# A minibinder against a HEAT repeat protein from Actinomycetes

A tryptophan side chain, large and flat, marked this site on a HEAT repeat domain-containing protein from Actinomycetes, where it faced all three helices of a 66-residue binder. All structures and outcomes described here were predicted by models, and none was checked by experiment.

Target sequence: MDLVAKEATIARFLQEYPQVADSDRGHPALHGCEEVRWSEFFECPAAIPILLYGLLDQTAAAEAQRALINTMFSIADMNPAMSEVLPFLLRLAGDSQVPERVGLLNRLVMVADYSRPIDSGNEAMALWFGSDSDHPEREQCRAVFAQHANVVAMLPEGLISPDSRAKLRQVAGLP

Starting binder: MKEFKEFAKELMRYAVKQIDEGGIDLEEVMEEIKEEIKERFDDDEDADAIVEVFKRRIKEYLEFMS

Folding the sequences together gives this model.
Amino acid sequence: MDLVAKEATIARFLQEYPQVADSDRGHPALHGCEEVRWSEFFECPAAIPILLYGLLDQTAAAEAQRALINTMFSIADMNPAMSEVLPFLLRLAGDSQVPERVGLLNRLVMVADYSRPIDSGNEAMALWFGSDSDHPEREQCRAVFAQHANVVAMLPEGLISPDSRAKLRQVAGLP
Amino acid sequence: MKEFKEFAKELMRYAVKQIDEGGIDLEEVMEEIKEEIKERFDDDEDADAIVEVFKRRIKEYLEFMS
């Protein structure tokens, strides 16, 4: 999805959920999200905060999650801005009252999967998927998961599948 | 180098289209993709590693991005 299509996606989201424009901008989990220079990242729309506020809205949250993933991922790659989005998602996932919490956690598992190192001395993998040096967002996202290991450590048993929980714990550096 | 990555993206898009629009089973599509990957590599372990990432990316796309 190119930048114009991403901007149209966010505009369409706001047309369907206009109440998101009036969201409480003081929520602690999202503090500082408007201070990030989103449009300075390659193919990252400036209006990412609209989607983040949408994650707090009971009606819009599921669609906000879908729109955010479609904005931040192609089939092959994460957007370079993902390491700036991720702290907000982890803080929200730590809130037991966040709408669609399981859906959010499963999308964090996807981020964890895309963050895995590709070229541990494997030239073939680097050729097909791009080297880790060309994709610094992989290591940057791993660092963010590690910095928020407490969120992952405190997730209740049974909230997500055992495999998904193990993936989150592994990327966060937990046993 | 850049050609392999663009080809990988096209193969992944092809696979998604076959499953989503054509109703083709993931395992059937992956057999076709394995043949395309093995044409380009001598080492079966390298090909298997590539196939596993392909399969994971296709599954995640179908679940979260469709």

The tryptophan, target Trp128, lay beside Phe129, and the site continued across the target's Ile75–Ala76 loop to a helix bearing Met110, Asp113 and Tyr114. Each trial made replacements in the binder and was compared with the working design, the best obtained up to then.

## The third helix and the rim of the tryptophan

Trial 1 made Leu11Met/Glu60Ala. Leu11 had grazed target Trp128, while Glu60 lay against target Met110 and the like-charged Asp113. The pair was predicted to be tolerated, and the working design stayed. Met11 packed on the tryptophan, Ala60 kept the Met110 contact, and binder Arg56 formed a salt bridge with Asp113, so relieving the apparent repulsion brought no net benefit.

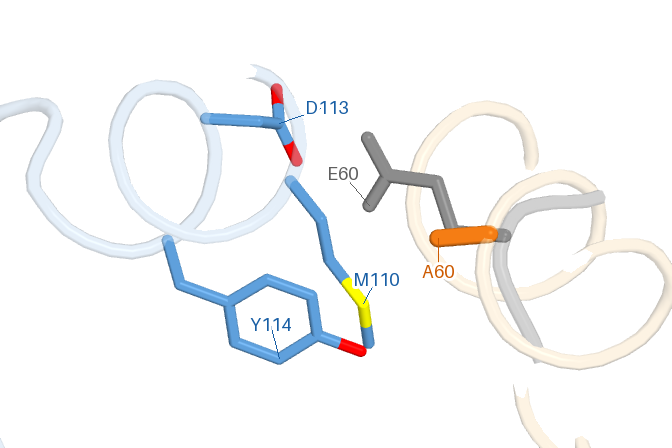
Glu60Ala near target Met110, Asp113 and Tyr114, with the old side chain gray, the new one orange and target residues blue. In every panel, a dashed line is a polar contact in that particular model; the text follows the consensus of the predictions, so the two can differ.

In trial 2, Ile33Val/Val53Lys changed a residue with no steady target contact and one resting on target Met125 and Phe129. The modelled interface deteriorated, and the pair was dropped. Lys53 touched the same partners, plausibly placing a charge against greasy side chains, although Val33 could also have loosened the binder's own packing.

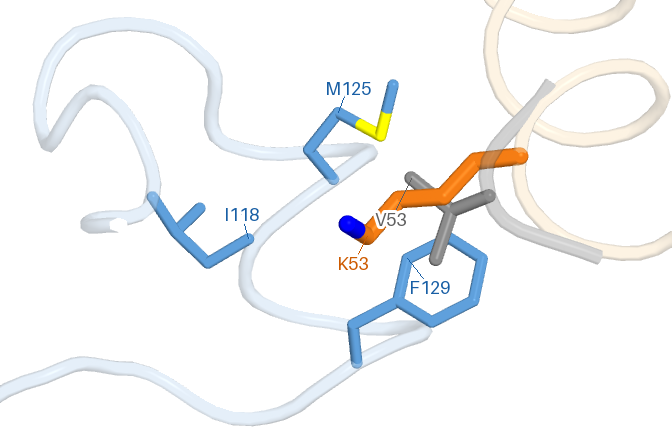
Val53Lys with target Ile118, Met125 and Phe129.

Trial 3, Val53Ile/Glu60Arg, revisited the valine on target Met125 and Phe129 and the glutamate beside Asp113. The prediction was unchanged, and neither was kept. Ile53 preserved the hydrophobic contacts. Arg60 reached target Tyr114 and made a salt bridge with Asp113, but its approach to the positive Lys167 may have offset that attraction.

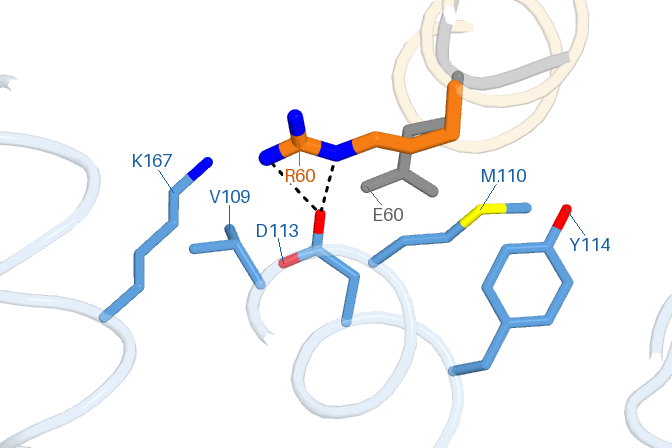
Glu60Arg with target Met110, Asp113, Tyr114 and Lys167.

Ala8Ile/Phe41Ile, in trial 4, altered two neighbours of target Trp128, of which Phe41 also touched Ala124. This was predicted to be tolerated but was not adopted. Ile8 reached target Phe129, whereas Ile41 gave up Ala124 and binder Phe54 lost both aromatic partners, suggesting that packing had merely been redistributed.

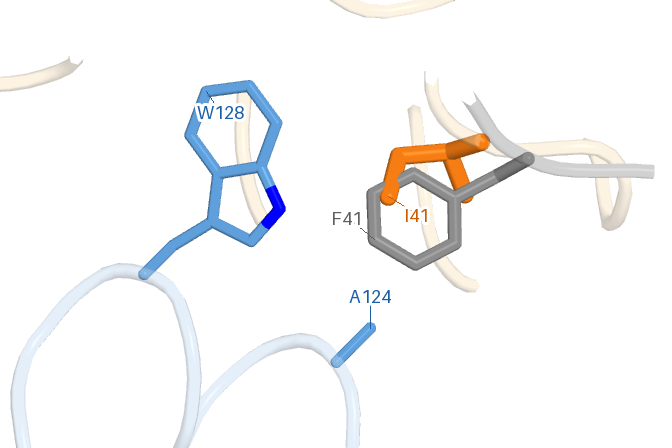
Phe41Ile beside target Ala124 and Trp128.

Trial 5 introduced Arg40Glu/Arg57Lys. Arg40 had lain on target Trp128; Arg57 had hydrogen-bonded to the backbone of target Ala76 and packed on Tyr114. A predicted loss followed, and both arginines stayed. Lys57 kept the hydrogen bond but exchanged Tyr114 for Phe129. Glu40 still touched the tryptophan, though a carboxylate probably suits an electron-rich ring less well than arginine does.

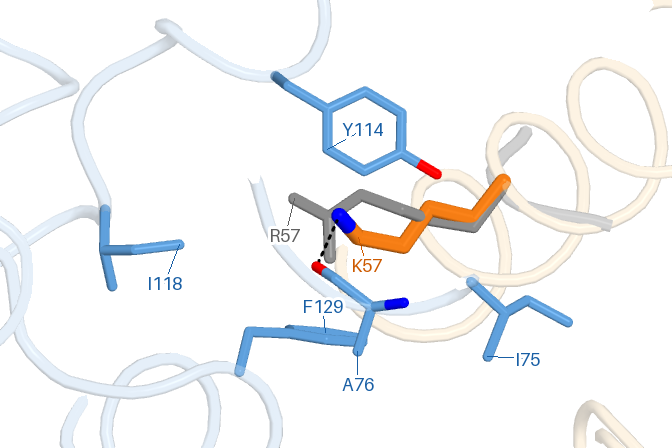
Arg57Lys among target Ala76, Tyr114 and Phe129.

## The aromatic pair and the binder's ends

Trial 6 combined Ala8Gly/Ser66Leu, replacing an alanine on target Trp128 and a terminal serine without a steady partner. The modelled interface improved, and this became the working design. Gly8 only brushed the tryptophan, and Leu66 only brushed target Arg66. Such light contacts did not explain the gain, and neither replacement could be credited alone.

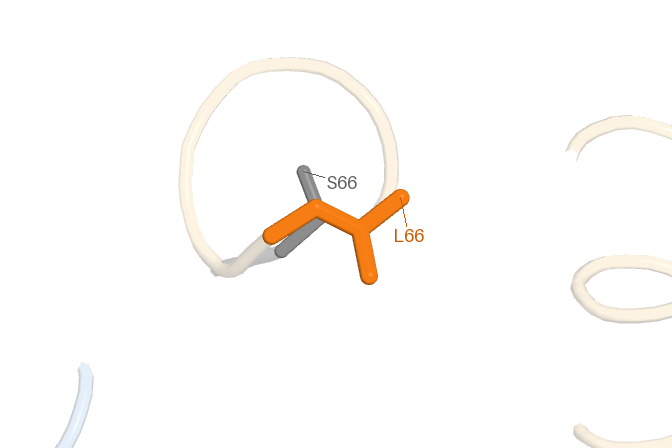
Ser66Leu, with no target residue near enough to be drawn.

Trial 7, Ile37Val/Phe54Ala, trimmed two side chains on target Trp128, the second also touching Phe129. The modelled interface held level, and the working design stood. Val37 still packed on the tryptophan, but Ala54 scarcely reached Phe129, and binder Arg57 lost its hydrogen bond. New contacts from binder Ala49, Ile50 and Val53 to target Ala124 and Met125 may have compensated.

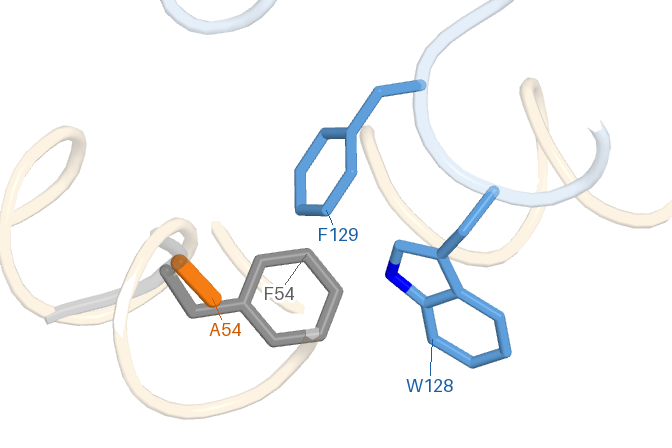
Phe54Ala opposite target Trp128 and Phe129.

In trial 8, Ile50Val/Arg57Met changed an isoleucine on target Trp128 and Phe129, and the arginine touching Ala76 and Tyr114, by then also near the positive Arg138. Neither gain nor loss was predicted, so the pair was set aside. Val50 added target Ala124. Met57 lacked the hydrogen bond but packed on Ala76, Tyr114 and Phe129, suggesting that a long, uncharged chain could fill this space.

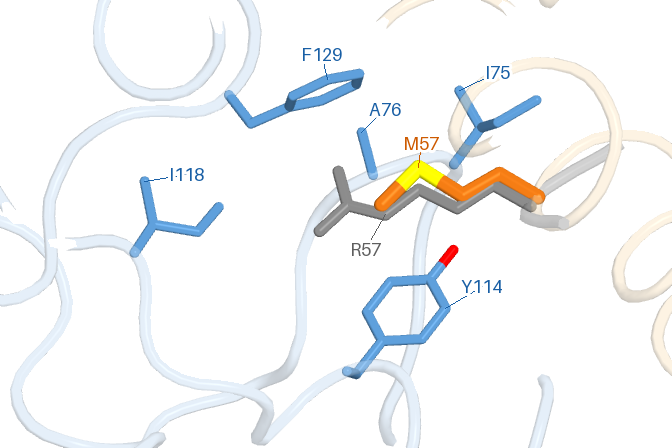
Arg57Met among target Ala76, Tyr114 and Phe129.

Met1Ser/Phe54Ile followed in trial 9. Met1 had rested on target Leu127, and Phe54 on Trp128 and Phe129. The combination was predicted to be tolerated and went no further. Ser1 made only glancing contact, while Ile54 retained both partners, again implying that position 54 needed no ring.

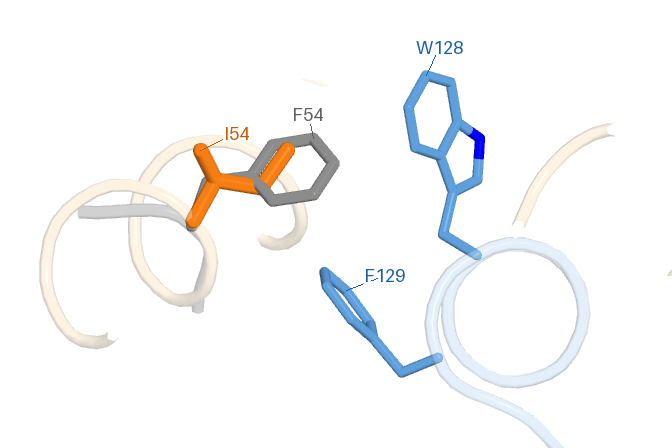
Phe54Ile against target Trp128 and Phe129.

## The first helix and the groove beside Tyr114

Trial 10 made Phe4Trp/Lys9Glu, where Phe4 had covered target Leu127 and Trp128, and Lys9 had leaned on Ala76. The prediction stayed level, leaving the working design in place. Both new residues kept those partners, so there was apparently room for a larger ring and a reversed charge.

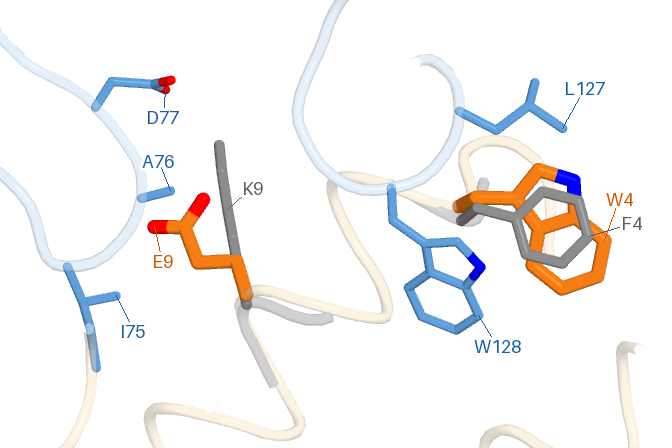
Phe4Trp and Lys9Glu near target Ala76, Leu127 and Trp128.

Trial 11 tested Phe7Met/Arg57Lys, changing a ring on target Trp128 and the arginine spanning Ala76 and Tyr114. It was predicted to be tolerated, without being retained. Met7 stayed on the tryptophan, and Lys57 again kept the hydrogen bond while moving to Phe129. This cast suspicion on Arg40Glu in trial 5, although the two backgrounds differed.

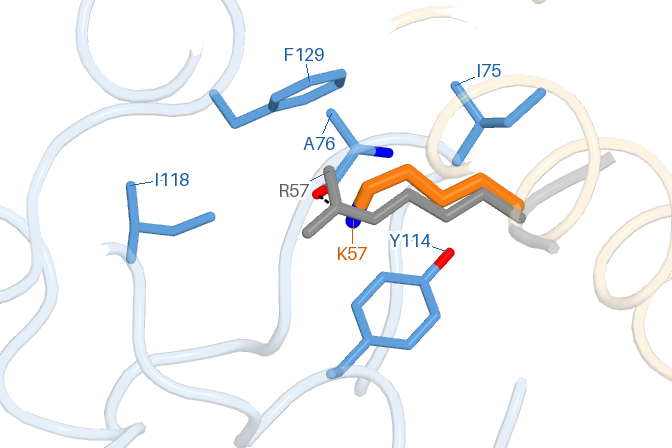
Arg57Lys with target Ile75, Ala76, Tyr114 and Phe129.

Trial 12 brought Lys5Ser/Arg13Leu. Lys5 had formed a salt bridge with target Asp77, hydrogen-bonded to His135 and the Leu127 backbone, and packed on Trp128 and Phe129; Arg13 had grazed Ile75. No net change was predicted, and the pair was discarded. Ser5 lost nearly all those interactions, while Leu13 settled onto Ile75. Either that packing compensated, or the lysine's contacts were worth less than they looked.

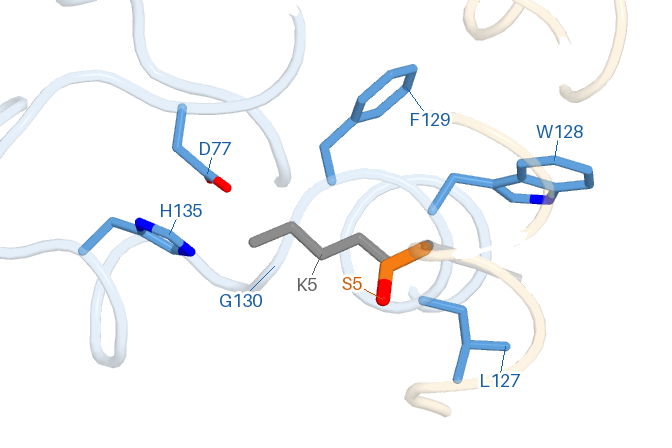
Lys5Ser near target Asp77, Leu127, Trp128 and His135.

Phe4Tyr/Arg57Ala, in trial 13, altered the ring on target Leu127 and Trp128 and the arginine reaching Ala76 and Tyr114. The predicted loss was large, and the variant was rejected. It could not be placed reliably on the target, so there were no contacts to interpret. Since position 4 had accepted tryptophan, shortening residue 57 seemed the likelier cause.

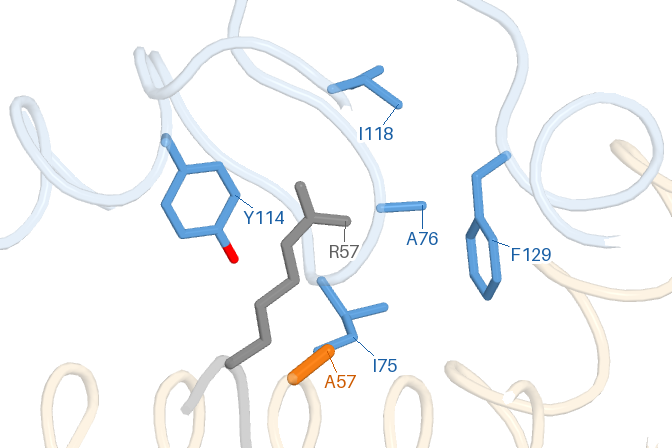
Arg57Ala with target Ala76, Tyr114 and Phe129.

Trial 14, Arg56Lys/Arg57Thr, changed that same arginine and its neighbour, which had packed on target Asp113 and Arg116. The modelled interface deteriorated sharply, and the working design was kept. Lys56 lost its packing yet remained near the positive Arg116, and Thr57 merely grazed target Ile75. Binder Lys5 also lost its links to Asp77 and His135. Together with the alanine, lysine and methionine variants, this suggested that position 57 needed length, though no trial changed it alone.

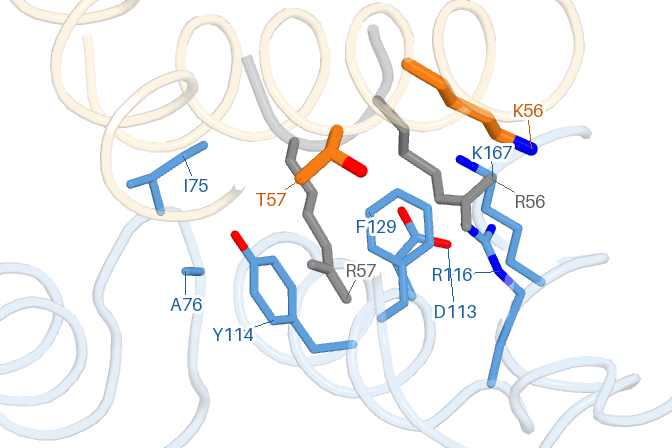
Arg56Lys and Arg57Thr near target Ile75, Asp113, Tyr114 and Arg116.

## The Ile75 loop and the flanks of Trp128

Trial 15 made Gly8Tyr/Leu66Arg, at positions lightly touching target Trp128 and Arg66, respectively. The pair was predicted to be damaging and was dropped. Tyr8 packed on target Ala76, Trp128 and Phe129, while the binder's new Arg66 formed a backbone hydrogen bond with the target's Arg66. Binder Lys5, Met12 and Asp46 each lost a contact, so the bulky ring may have crowded the interface.

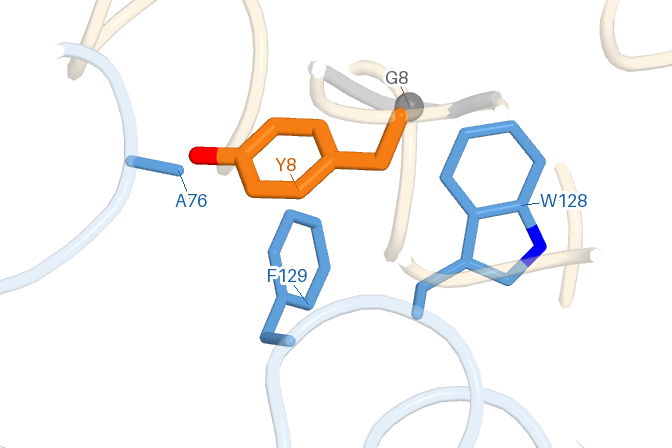
Gly8Tyr among target Ala76, Trp128 and Phe129.

In trial 16, Arg40His/Tyr61Arg replaced residues lying on target Trp128 and Ile75, respectively. The result was a predicted loss, so neither was carried forward. His40 stayed on the tryptophan, and Arg61 kept Ile75 while hydrogen-bonding to the backbone of target Ser74. However, binder Phe64 shifted away from target Asn106 and Met110, and Met65 left Ile69. This rearrangement, or the removal of Arg40, may have outweighed the new bond.

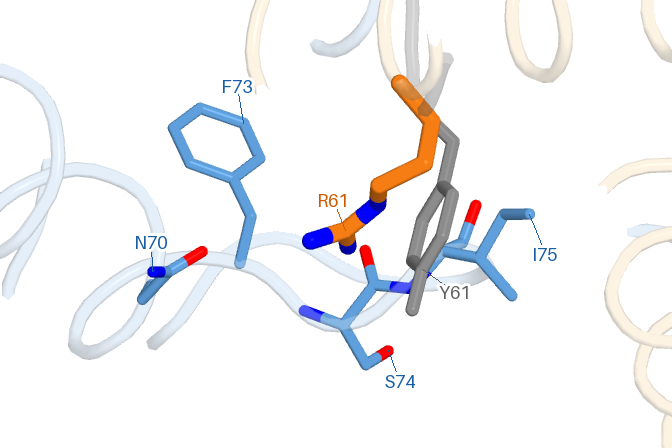
Tyr61Arg beside target Asn70, Phe73, Ser74 and Ile75.

Trial 17 made Arg13Glu/Phe41Val. Arg13 had skimmed target Ile75, and Phe41 had packed on Ala124 and Trp128. The pair was predicted to be advantageous and entered the working design. Glu13 still only skimmed Ile75, and Val41 kept just the tryptophan, but binder Met65 gained packing and a backbone hydrogen bond with target Asn70. The binder may have seated itself differently, though the responsible replacement remained unknown.

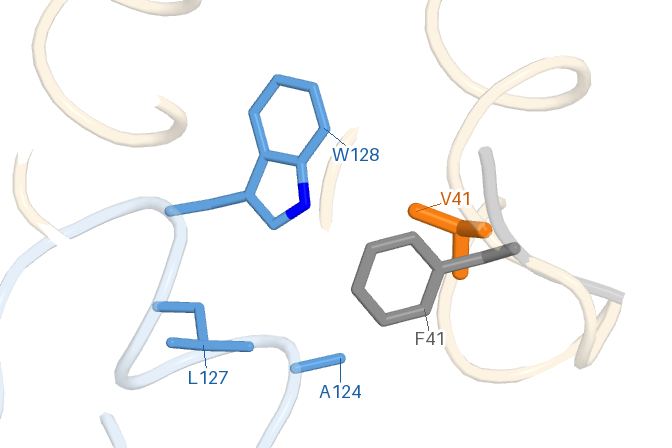
Phe41Val near target Ala124, Leu127 and Trp128.

## What this target wants from a binder

The best design overall carried Ala8Gly/Arg13Glu/Phe41Val/Ser66Leu. It showed a large predicted gain over the start and a confidently modelled interface.

Final binder: MKEFKEFGKELMEYAVKQIDEGGIDLEEVMEEIKEEIKERVDDDEDADAIVEVFKRRIKEYLEFML

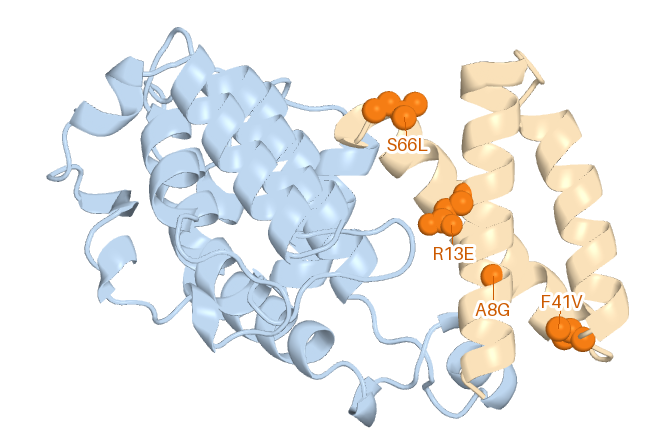
The final complex, with the target pale blue, the binder pale orange and side chains differing from the start as orange spheres.

The predictions favored a largely hydrophobic cradle for target Trp128 and Phe129, built from binder positions 4, 7, 37, 41, 50, 53 and 54, with Arg40 alongside. Aliphatic side chains could stand in for several rings, and the best design had small residues at 8 and 41. Position 57 appeared to need a long side chain, whether arginine, lysine or methionine, reaching target Ala76 and either Tyr114 or Phe129. Binder Met12, Tyr61, Phe64 and Met65 covered the surface from target Ile75 to Met110, although only Tyr61 was varied. Charge at binder positions 9 and 60 seemed negotiable.

With the caution that every replacement came in a pair, the predictions argued against a short residue at 57, lysine at 53, tyrosine at 8, and giving up Arg40 or Tyr61.